Client: The target is a MarR family transcriptional regulator from Caulobacter.

Target sequence: MPVAPDRRLIFLLNAGHRRVQRWLEVKMAAKGGLTAAQSGVLFYLSEHDGALIGEAADALDLAPSAMTGLIDRMTKVELVERRADPKDGRAMRLHLTDKGRAAREEAKAGLQGIKAQLTEGFSDDEIDVVARWLASLQTKFPKGDAL

Starting binder: GLEEKMRSLNEKELRIFILEQADDIMDDFAETTPPDDDVAQIVYFHLSNSDDKAVINALEAAGSKDEAISSYLKIKAEYEAIADELRKQ

A model of the two together, with the target as the first chain:
């Protein structure tokens, strides 16, 4: 851990993101609960019930084979179900079950406390600066500017 | 060895172990990267993003414990080879 001020912002941003993400994955897996990917499916479908599996994969930034495996496991434990699209019987749409909706509320409750951990040790003014800087990245590095 | 350790774990323990292994590999790479090497920092950024996606996709796509282990070992070997190549620069 660096002692002097480390101003490698891209490095720090990426390392910090990875650490928080791994902590979430480990904490959720260790409780015998849902993975972050499974929770993501529950949250997405609570707003987009009946979505195509490809739409959900795009929203969650998962490869097609990962999404298929994820949905297979969630179907097996009755959190989601596949239904044929009534207008196109070859298209499969994803729906939450009642068990899936209950699991979604548990996942939401399980995220309690991360906000306090993220801000611990910093004043409100310091967090405001961090938040403004992080939000500004969306405009400083717009989509399509990779040419 | 590592593969023998992974085979001794149940599926829940294995997921936790793989996630922590991937994290340790990236931490080790970051700790050995010179702080004044701009190219190494950019490559670390790329590797870390690719590793998060590759490991998560492999764990979610796996249909068995054996498949998860095999896929992770391939990912690990790829990243170690990239890291070794970068250290020669």
């Amino acid at each position: 851990m660096p002692v002097a001020p480390d101003r490698r912002l891209i490095f720090l941003l990426n390392a910090g993101h990875r650490r928080v993400q791994r902590w979430l994955e480990v904490k959720m897996a260790a409780k015998g609960g849902l993975t972050a990917a499974q929770s993501g499916v529950l949250f997405y479908l609570s707003e987009h019930d009946g979505a195509l599996i490809g739409e959900a994969a795009d929203a969650l930034d998962l490869a097609p084979s990962a999404m298929t495996g994820l949905i297979d496991r969630m179907t097996k434990v009755e959190l989601v179900e596949r239904r044929a699209d009534p207008k196109d019987g070859r298209a499969m749409r994803l729906h939450l079950t009642d068990k899936g909706r209950a699991a979604r509320e548990e996942a939401k409750a399980g995220l309690q406390g991360i906000k306090a951990q993220l801000t611990e040790g910093f004043s409100d003014d310091e967090i405001d600066v961090v938040a403004r800087w992080l939000a500004s990245l969306q405009t400083k590095f717009p989509k399509g500017d990779a040419l | 060895g590592l593969e023998e350790k992974m085979r001794s774990l149940n599926e829940k323990e294995l997921r936790i172990f793989i996630l922590e292994q991937a994290d340790d590999i990236m931490d080790d790479f970051a700790e050995t990267t010179p702080p004044d090497d701009d190219v190494a920092q950019i490559v670390y950024f790329h590797l870390s993003n690719s590793d998060d996606k590759a490991v998560i996709n492999a764990l979610e796509a796996a249909g068995s414990k054996d498949e998860a282990i095999s896929s992770y070992l391939k990912i690990k070997a790829e990243y170690e080879a990239i890291a070794d190549e970068l250290r020669k620069q």

Consultant: All structures and outcomes here come from a prediction model rather than measurement, so real binding may differ.

Client: How does the first design, I16S/L19D/M26Y, fare?

Consultant: It is inferior by the score, with no reliable binding pose. In the binder's second helix, Ile16 originally rests against target Val26, Ala29 and Ala30, Leu19 against Glu25, and Met26 against Arg18. Serine gives up nonpolar surface, aspartate puts an acid near an acid, and tyrosine adds bulk. Any could be responsible.

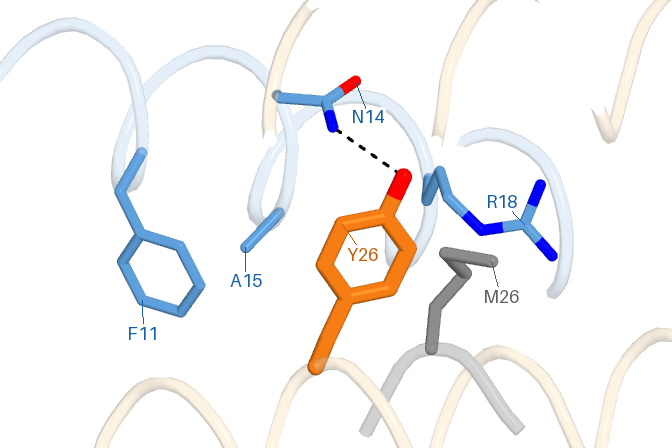
M26Y is shown near target Phe11, Asn14 and Arg18, with the old side chain gray, the new one orange and target residues blue. Dashes in these pictures mark polar contacts in a single prediction; the text goes by what most predictions agree on, which may be fewer bonds.

Client: What about E60R?

Consultant: By the score it is inferior to the starting design. Glu60, in the binder's third helix, forms a salt bridge and a backbone hydrogen bond with target Arg73, and touches Ala37 and Ala66. Arginine would turn that attraction into repulsion, which may be why the model cannot place this binder confidently.

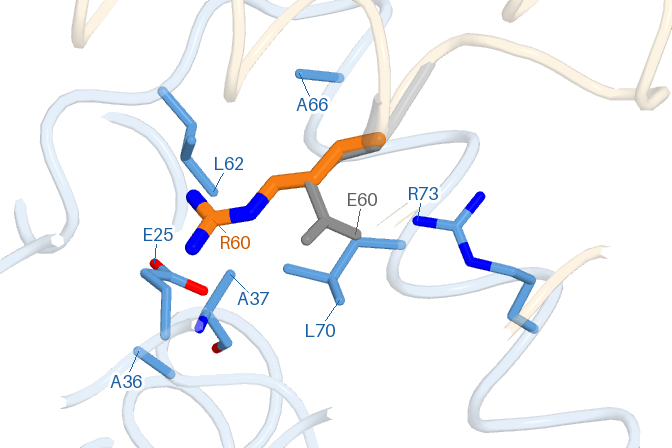
E60R is laid onto the earlier pose, near target Ala37, Ala66 and Arg73.

Client: And K12R/E20L/I56H?

Consultant: This design is inferior by the score, and its pose is uncertain. Binder Lys12 originally hydrogen-bonds to the backbone of target Ala30 and lies against Gly32. Binder Glu20 only grazes target Val26, while Ile56 brushes Arg22, Glu25 and Leu62. The contacts do not single out a cause.

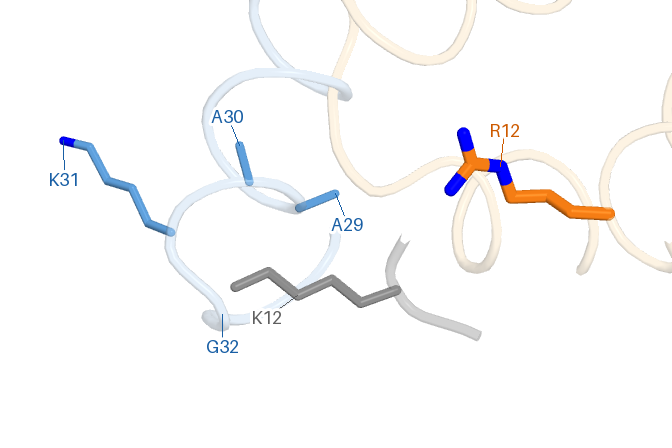
K12R is laid onto the earlier pose, near target Ala29, Ala30 and Gly32.

Client: What does D52Q/A61G do?

Consultant: The result is inferior by the score, without a trustworthy pose. Glutamine lacks the charge that binder Asp52 uses to pair with target Arg22. Glycine removes the methyl group that binder Ala61 sets against target Ser65 and Ala66, and may loosen the third helix.

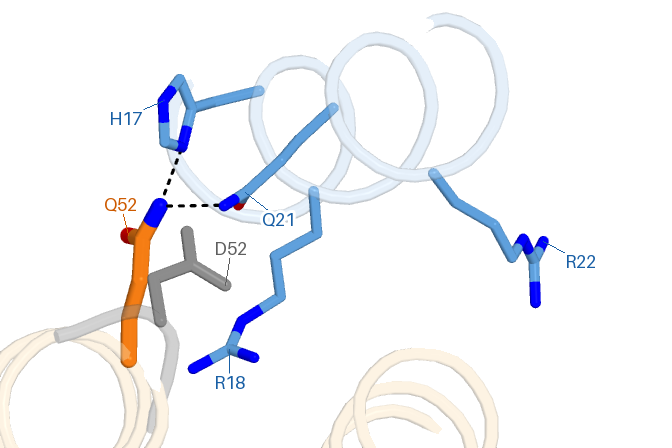
D52Q is shown near target Arg18, Gln21 and Arg22.

Client: How about K12R/E20D?

Consultant: It is about level by the score, so the starting design remains the running best. Binder Arg12 loses the hydrogen bond to target Ala30 and just skims Ala29, Gly32 and Gly33, while binder Asp20 grazes target Arg22. That bond seems dispensable, and the earlier decline with K12R more likely involves E20L or I56H.

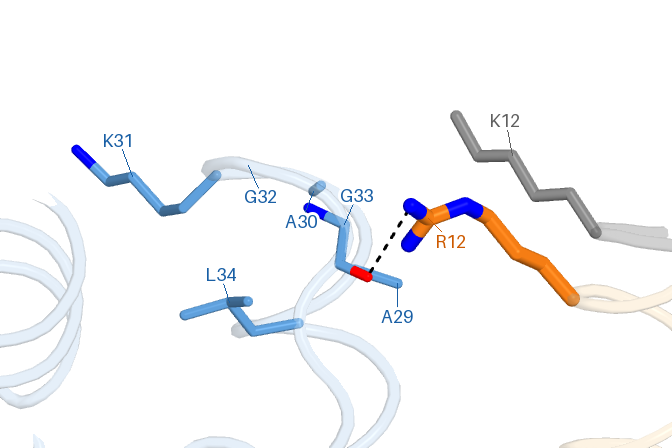
K12R is shown near target Ala29, Ala30, Gly32 and Gly33.

Client: What happens with P35H/K53E?

Consultant: The score rates it inferior, and no dependable pose emerges. Pro35, in a binder loop, originally lies against target Arg8, and binder Lys53 forms a salt bridge with target Asp61. Glutamate would put like charges together, while histidine could relax the loop. Their effects cannot be separated here.

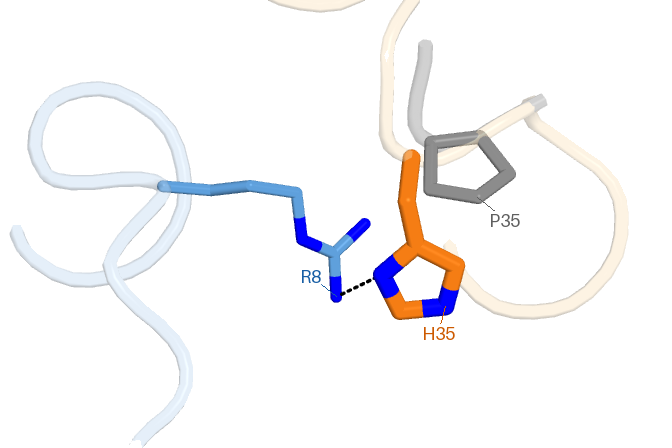
P35H is shown near target Arg8.

Client: And K12A/Y44D/A83Y?

Consultant: This design is superior by the score and becomes the running best. Binder Ala12 gives up the contacts with target Ala30 and Gly32, and binder Asp44 loses the tyrosine's contact with target Phe11. Position 83, in the binder's fourth helix, has no lasting target contact before or after. These losses do not explain the gain, and no single substitution can take the credit.

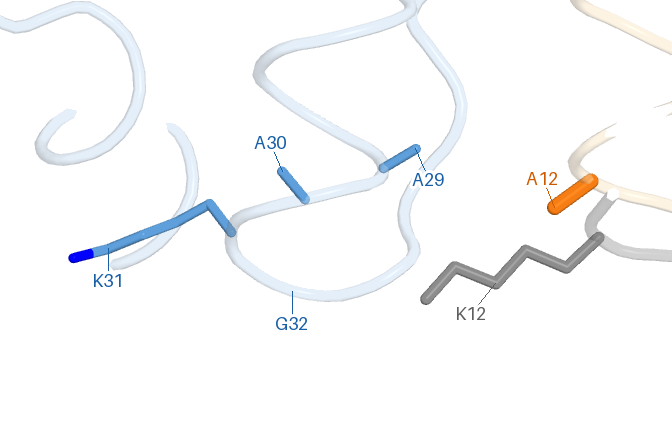
K12A is shown near target Ala29, Ala30 and Gly32.

Client: On that background, what does L19E/S48Q/L59I give?

Consultant: A far inferior design by the score, with an unresolved pose. In the running best, binder Leu19 lies against target Arg22 and Glu25, binder Ser48 hydrogen-bonds to target Asn14, and binder Leu59 makes no persistent contact. Glutamate might be repelled by target Glu25, as aspartate might be, and glutamine may be too long to replace the serine.

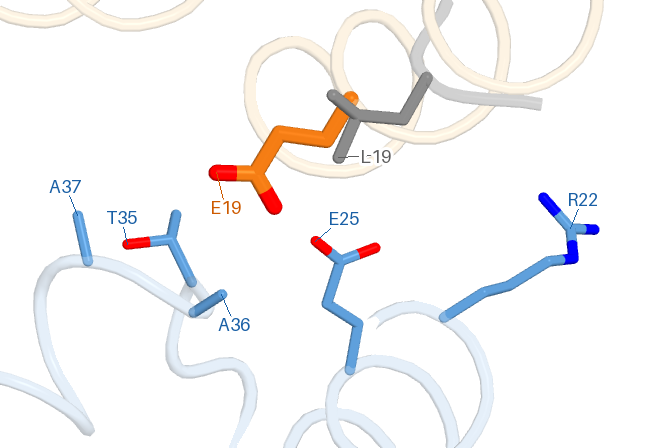
L19E is shown near target Arg22, Glu25 and Thr35.

Client: What about E20Y/A61L?

Consultant: By the score it is far inferior, and the model finds no convincing placement. Binder Glu20 only brushes target Arg22, whereas binder Ala61 sits against target Ser65. Both replacements are larger, and leucine may not fit where a methyl group already reaches the target helix, though tyrosine could also contribute.

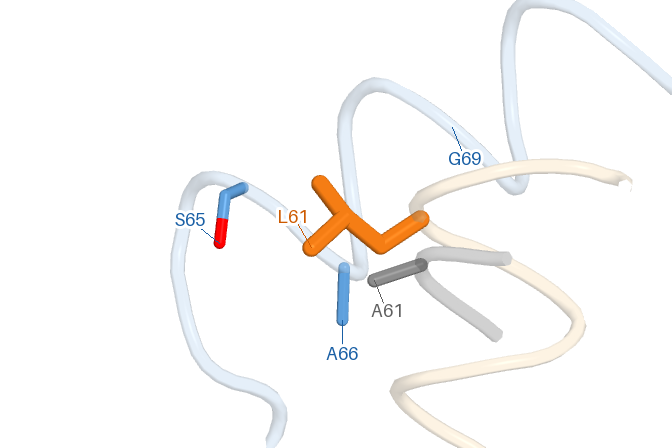
A61L is shown near target Ser65, Ala66 and Gly69.

Client: And Q21L alone?

Consultant: The score is essentially unchanged, so the substitution is not kept. Neither glutamine nor leucine at this position in the binder's second helix maintains contact with the target.

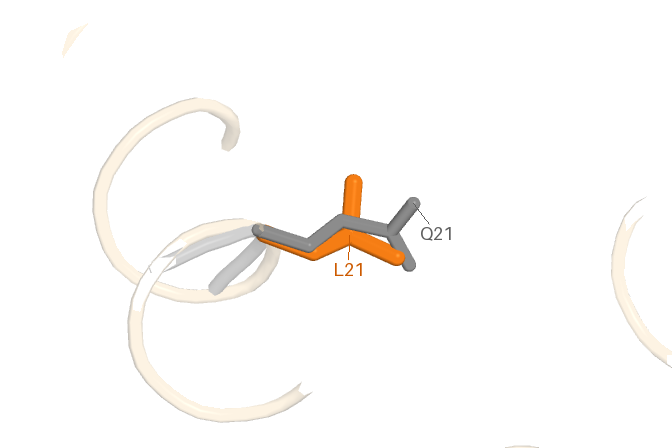
Q21L is shown with no target residue close enough to draw.

Client: How does D51M compare?

Consultant: It is superior by the score and joins the running best. Position 51, in the binder's third helix, has no stable target contact with either side chain, and the backbone hydrogen bond between binder Leu19 and target Arg22 disappears. The contacts offer no explanation, although methionine generally suits a helix better than aspartate.

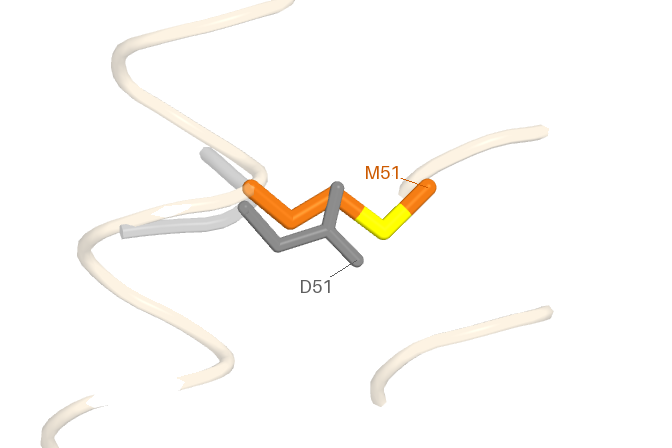
D51M is shown with no target residue close enough to draw.

Client: What comes of R15H/D23E/F45A?

Consultant: It is far inferior by the score, and its pose is in doubt. In the running best, binder Arg15 pairs with target Glu25, binder Asp23 with target Arg18 and Arg22, and binder Phe45 nestles against target Ile10 and Asn14. Histidine is shorter and mostly neutral, glutamate moves the charge outward, and alanine removes the ring, so each could disturb a contact.

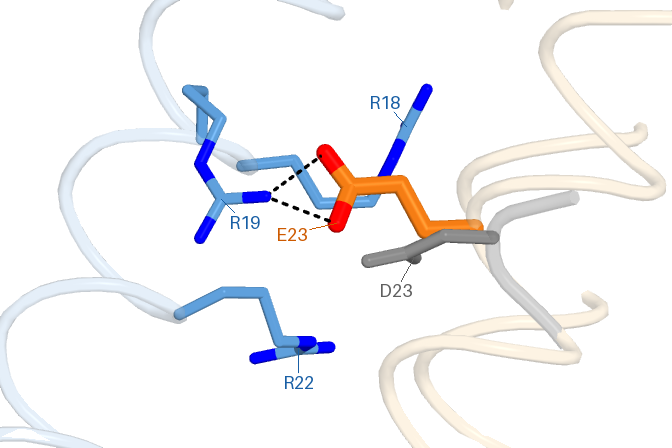
D23E is shown near target Arg18, Arg19 and Arg22.

Client: And E60Y/A61S?

Consultant: That design is far inferior by the score. Binder Tyr60 hydrogen-bonds to target Glu25 and touches Thr35, Ala37 and Ala66, but the glutamate's salt bridge and backbone hydrogen bond with target Arg73 are gone. Binder Ser61 still meets target Ser65 as alanine does, so position 60 is the likelier cause.

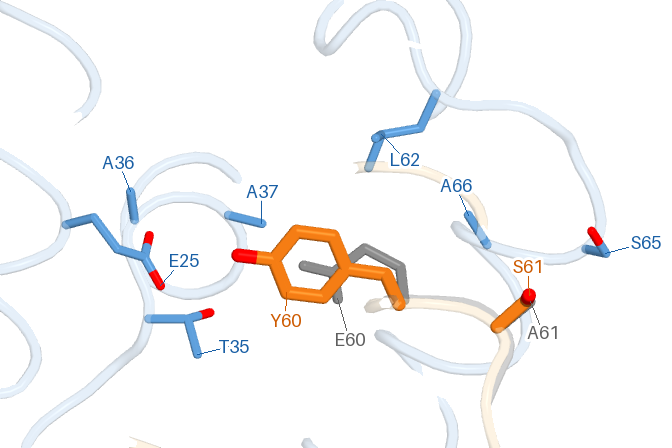
E60Y/A61S is shown near target Glu25, Thr35, Ala37, Ser65 and Ala66.

Client: What about Q21L/H46L?

Consultant: By the score it is far superior, and it becomes the running best. Neither position holds a target contact before or after. Elsewhere, binder Pro35 shifts from target Arg8 to Phe11, binder Asp36 gains a salt bridge with target Arg8, and binder Gln41 hydrogen-bonds to the backbone of target Ile10. Q21L alone makes little difference in an earlier design, which points to H46L or the combination, perhaps through better packing within the binder.

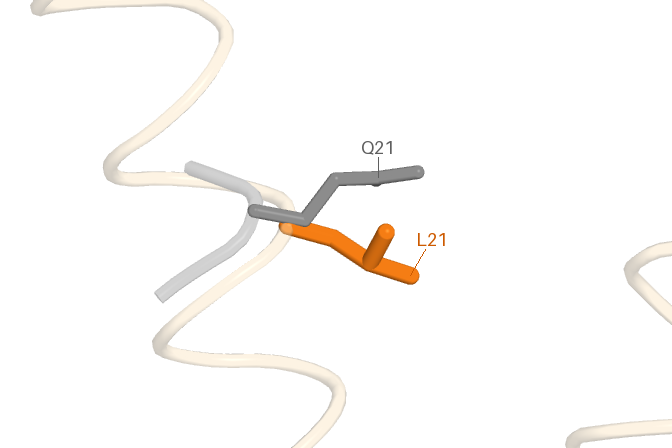
Q21L is shown with no target residue close enough to draw.

Client: How does R15Q/P35W/D36W fare against that?

Consultant: It is far inferior by the score. Binder Gln15 loses the salt bridge to target Glu25 and only skims Thr35. Neither tryptophan in the binder's loop engages the target consistently, so the contact with target Phe11 and the salt bridge to Arg8 vanish too. The added aromatic surface appears to replace none of this.

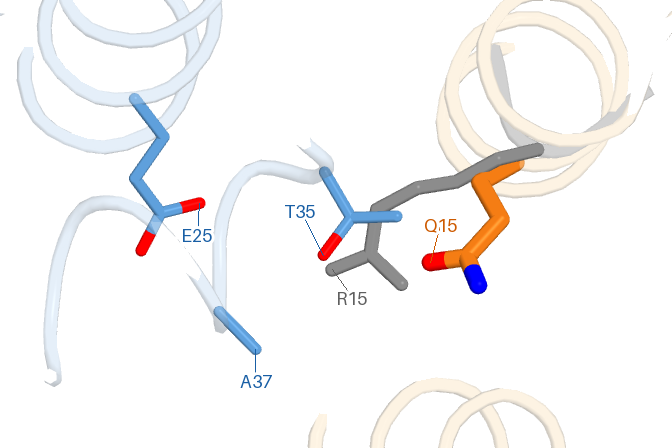
R15Q is shown near target Glu25, Thr35 and Ala37.

Client: And D27E/D52F?

Consultant: The score marks it as far inferior. Binder Glu27 pairs with target Arg19, whereas the aspartate pairs with Arg18. Binder Phe52 lies against target His17, Arg18 and Gln21 but cannot form a salt bridge with Arg22. Binder Asp36 and Gln41 also lose their bonds to target Arg8 and Ile10, suggesting that the disturbance spreads along the interface.

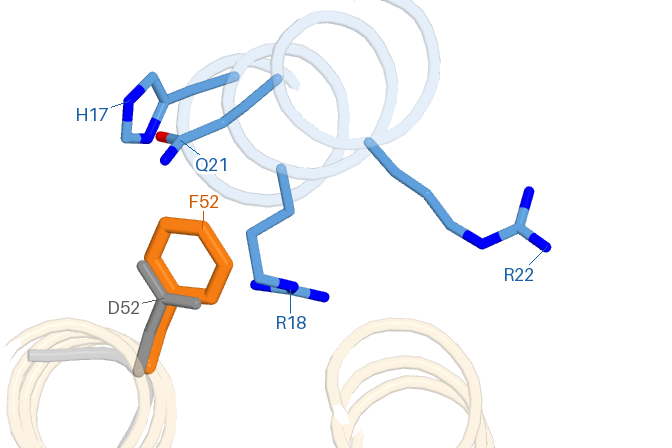
D52F is shown near target His17, Arg18, Gln21 and Arg22.

Client: What does I42L/D52G/I56M do?

Consultant: This design is far inferior by the score. Binder Gly52 gives up the salt bridge to target Arg22, binder Leu42 loses a faint contact with target Ile10, and binder Met56 stays marginal, near target Glu25 and Leu62. The contacts of binder Pro35 and Asp36 disappear as well. Every replacement of binder Asp52 accompanies a decline, suggesting that its charge matters, although none is made alone.

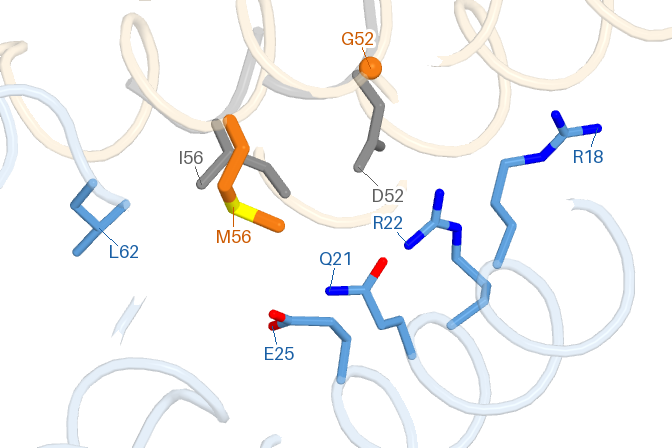
I56M and D52G are shown near target Arg22, Glu25 and Leu62.

Client: And E60Y by itself?

Consultant: It is far inferior by the score. Binder Tyr60 keeps the backbone hydrogen bond to target Arg73 and the contacts with Ala37 and Ala66, and adds a hydrogen bond to Glu25 and a contact with Thr35. What it loses is the salt bridge to target Arg73. Together with E60R, this suggests that the negative charge is worth more here than extra contact.

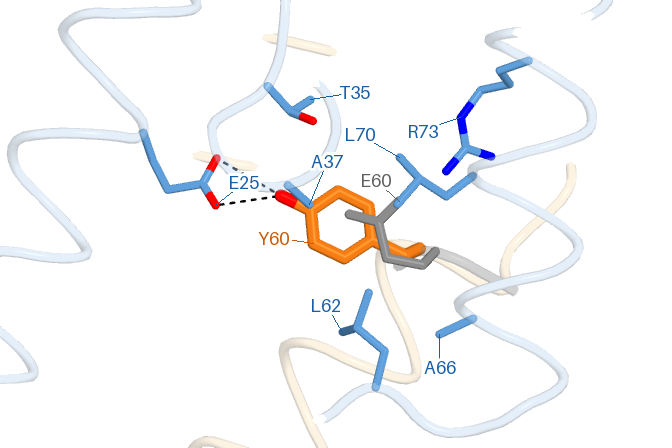
E60Y is shown near target Glu25, Thr35, Ala37, Ala66 and Arg73.

Client: Which design is the best overall?

Consultant: The one carrying K12A/Q21L/Y44D/H46L/D51M/A83Y. It is far superior to the start by the score, and its predicted interface is confident.

Final binder: GLEEKMRSLNEAELRIFILELADDIMDDFAETTPPDDDVAQIVDFLLSNSMDKAVINALEAAGSKDEAISSYLKIKAEYEAIYDELRKQ

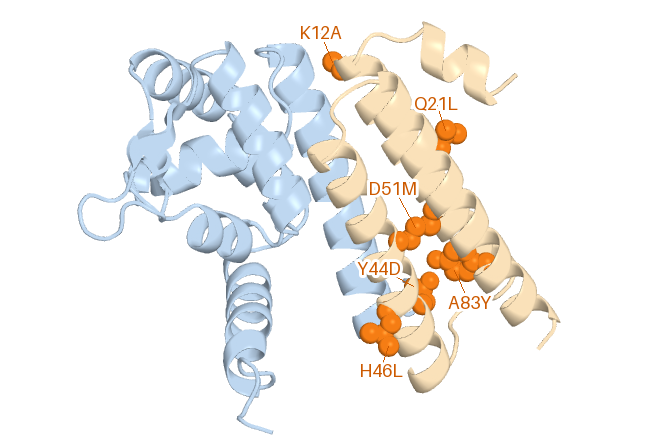
The final complex is shown with the target pale blue, the binder pale orange and the side chains that differ from the start as orange spheres.

Client: What does this target want from a binder?

Consultant: The predictions favor acidic side chains facing its arginines: binder Glu60 at target Arg73, Asp23 at Arg18 and Arg22, Asp27 at Arg18, Asp52 at Arg22, and Asp36 at Arg8. Glu60 has the clearest support, because it is substituted alone. Basic binder residues answer the target's acids, with Arg15 at Glu25 and Lys53 at Asp61.

Around these pairs, the model favors nonpolar binder side chains: Ile16 at target Val26, Leu19 along Arg22 and Glu25, Met26 at Arg18, Ala30 and Pro35 at Phe11, Phe45 at Ile10, and a small Ala61 at Ser65. Polar binder residues supply hydrogen bonds, Ser48 and Asn49 to target Asn14, and Gln41 and Asn57 to the target's backbone.

The predictions disfavor reversing or removing the paired charges, or trading them for aromatic bulk. Acids at binder position 19 and glycines in the third helix also look unpromising, though they appear only in combinations. None of the retained substitutions contacts the target steadily, so the favored approach is to preserve the contact residues and vary the positions around them.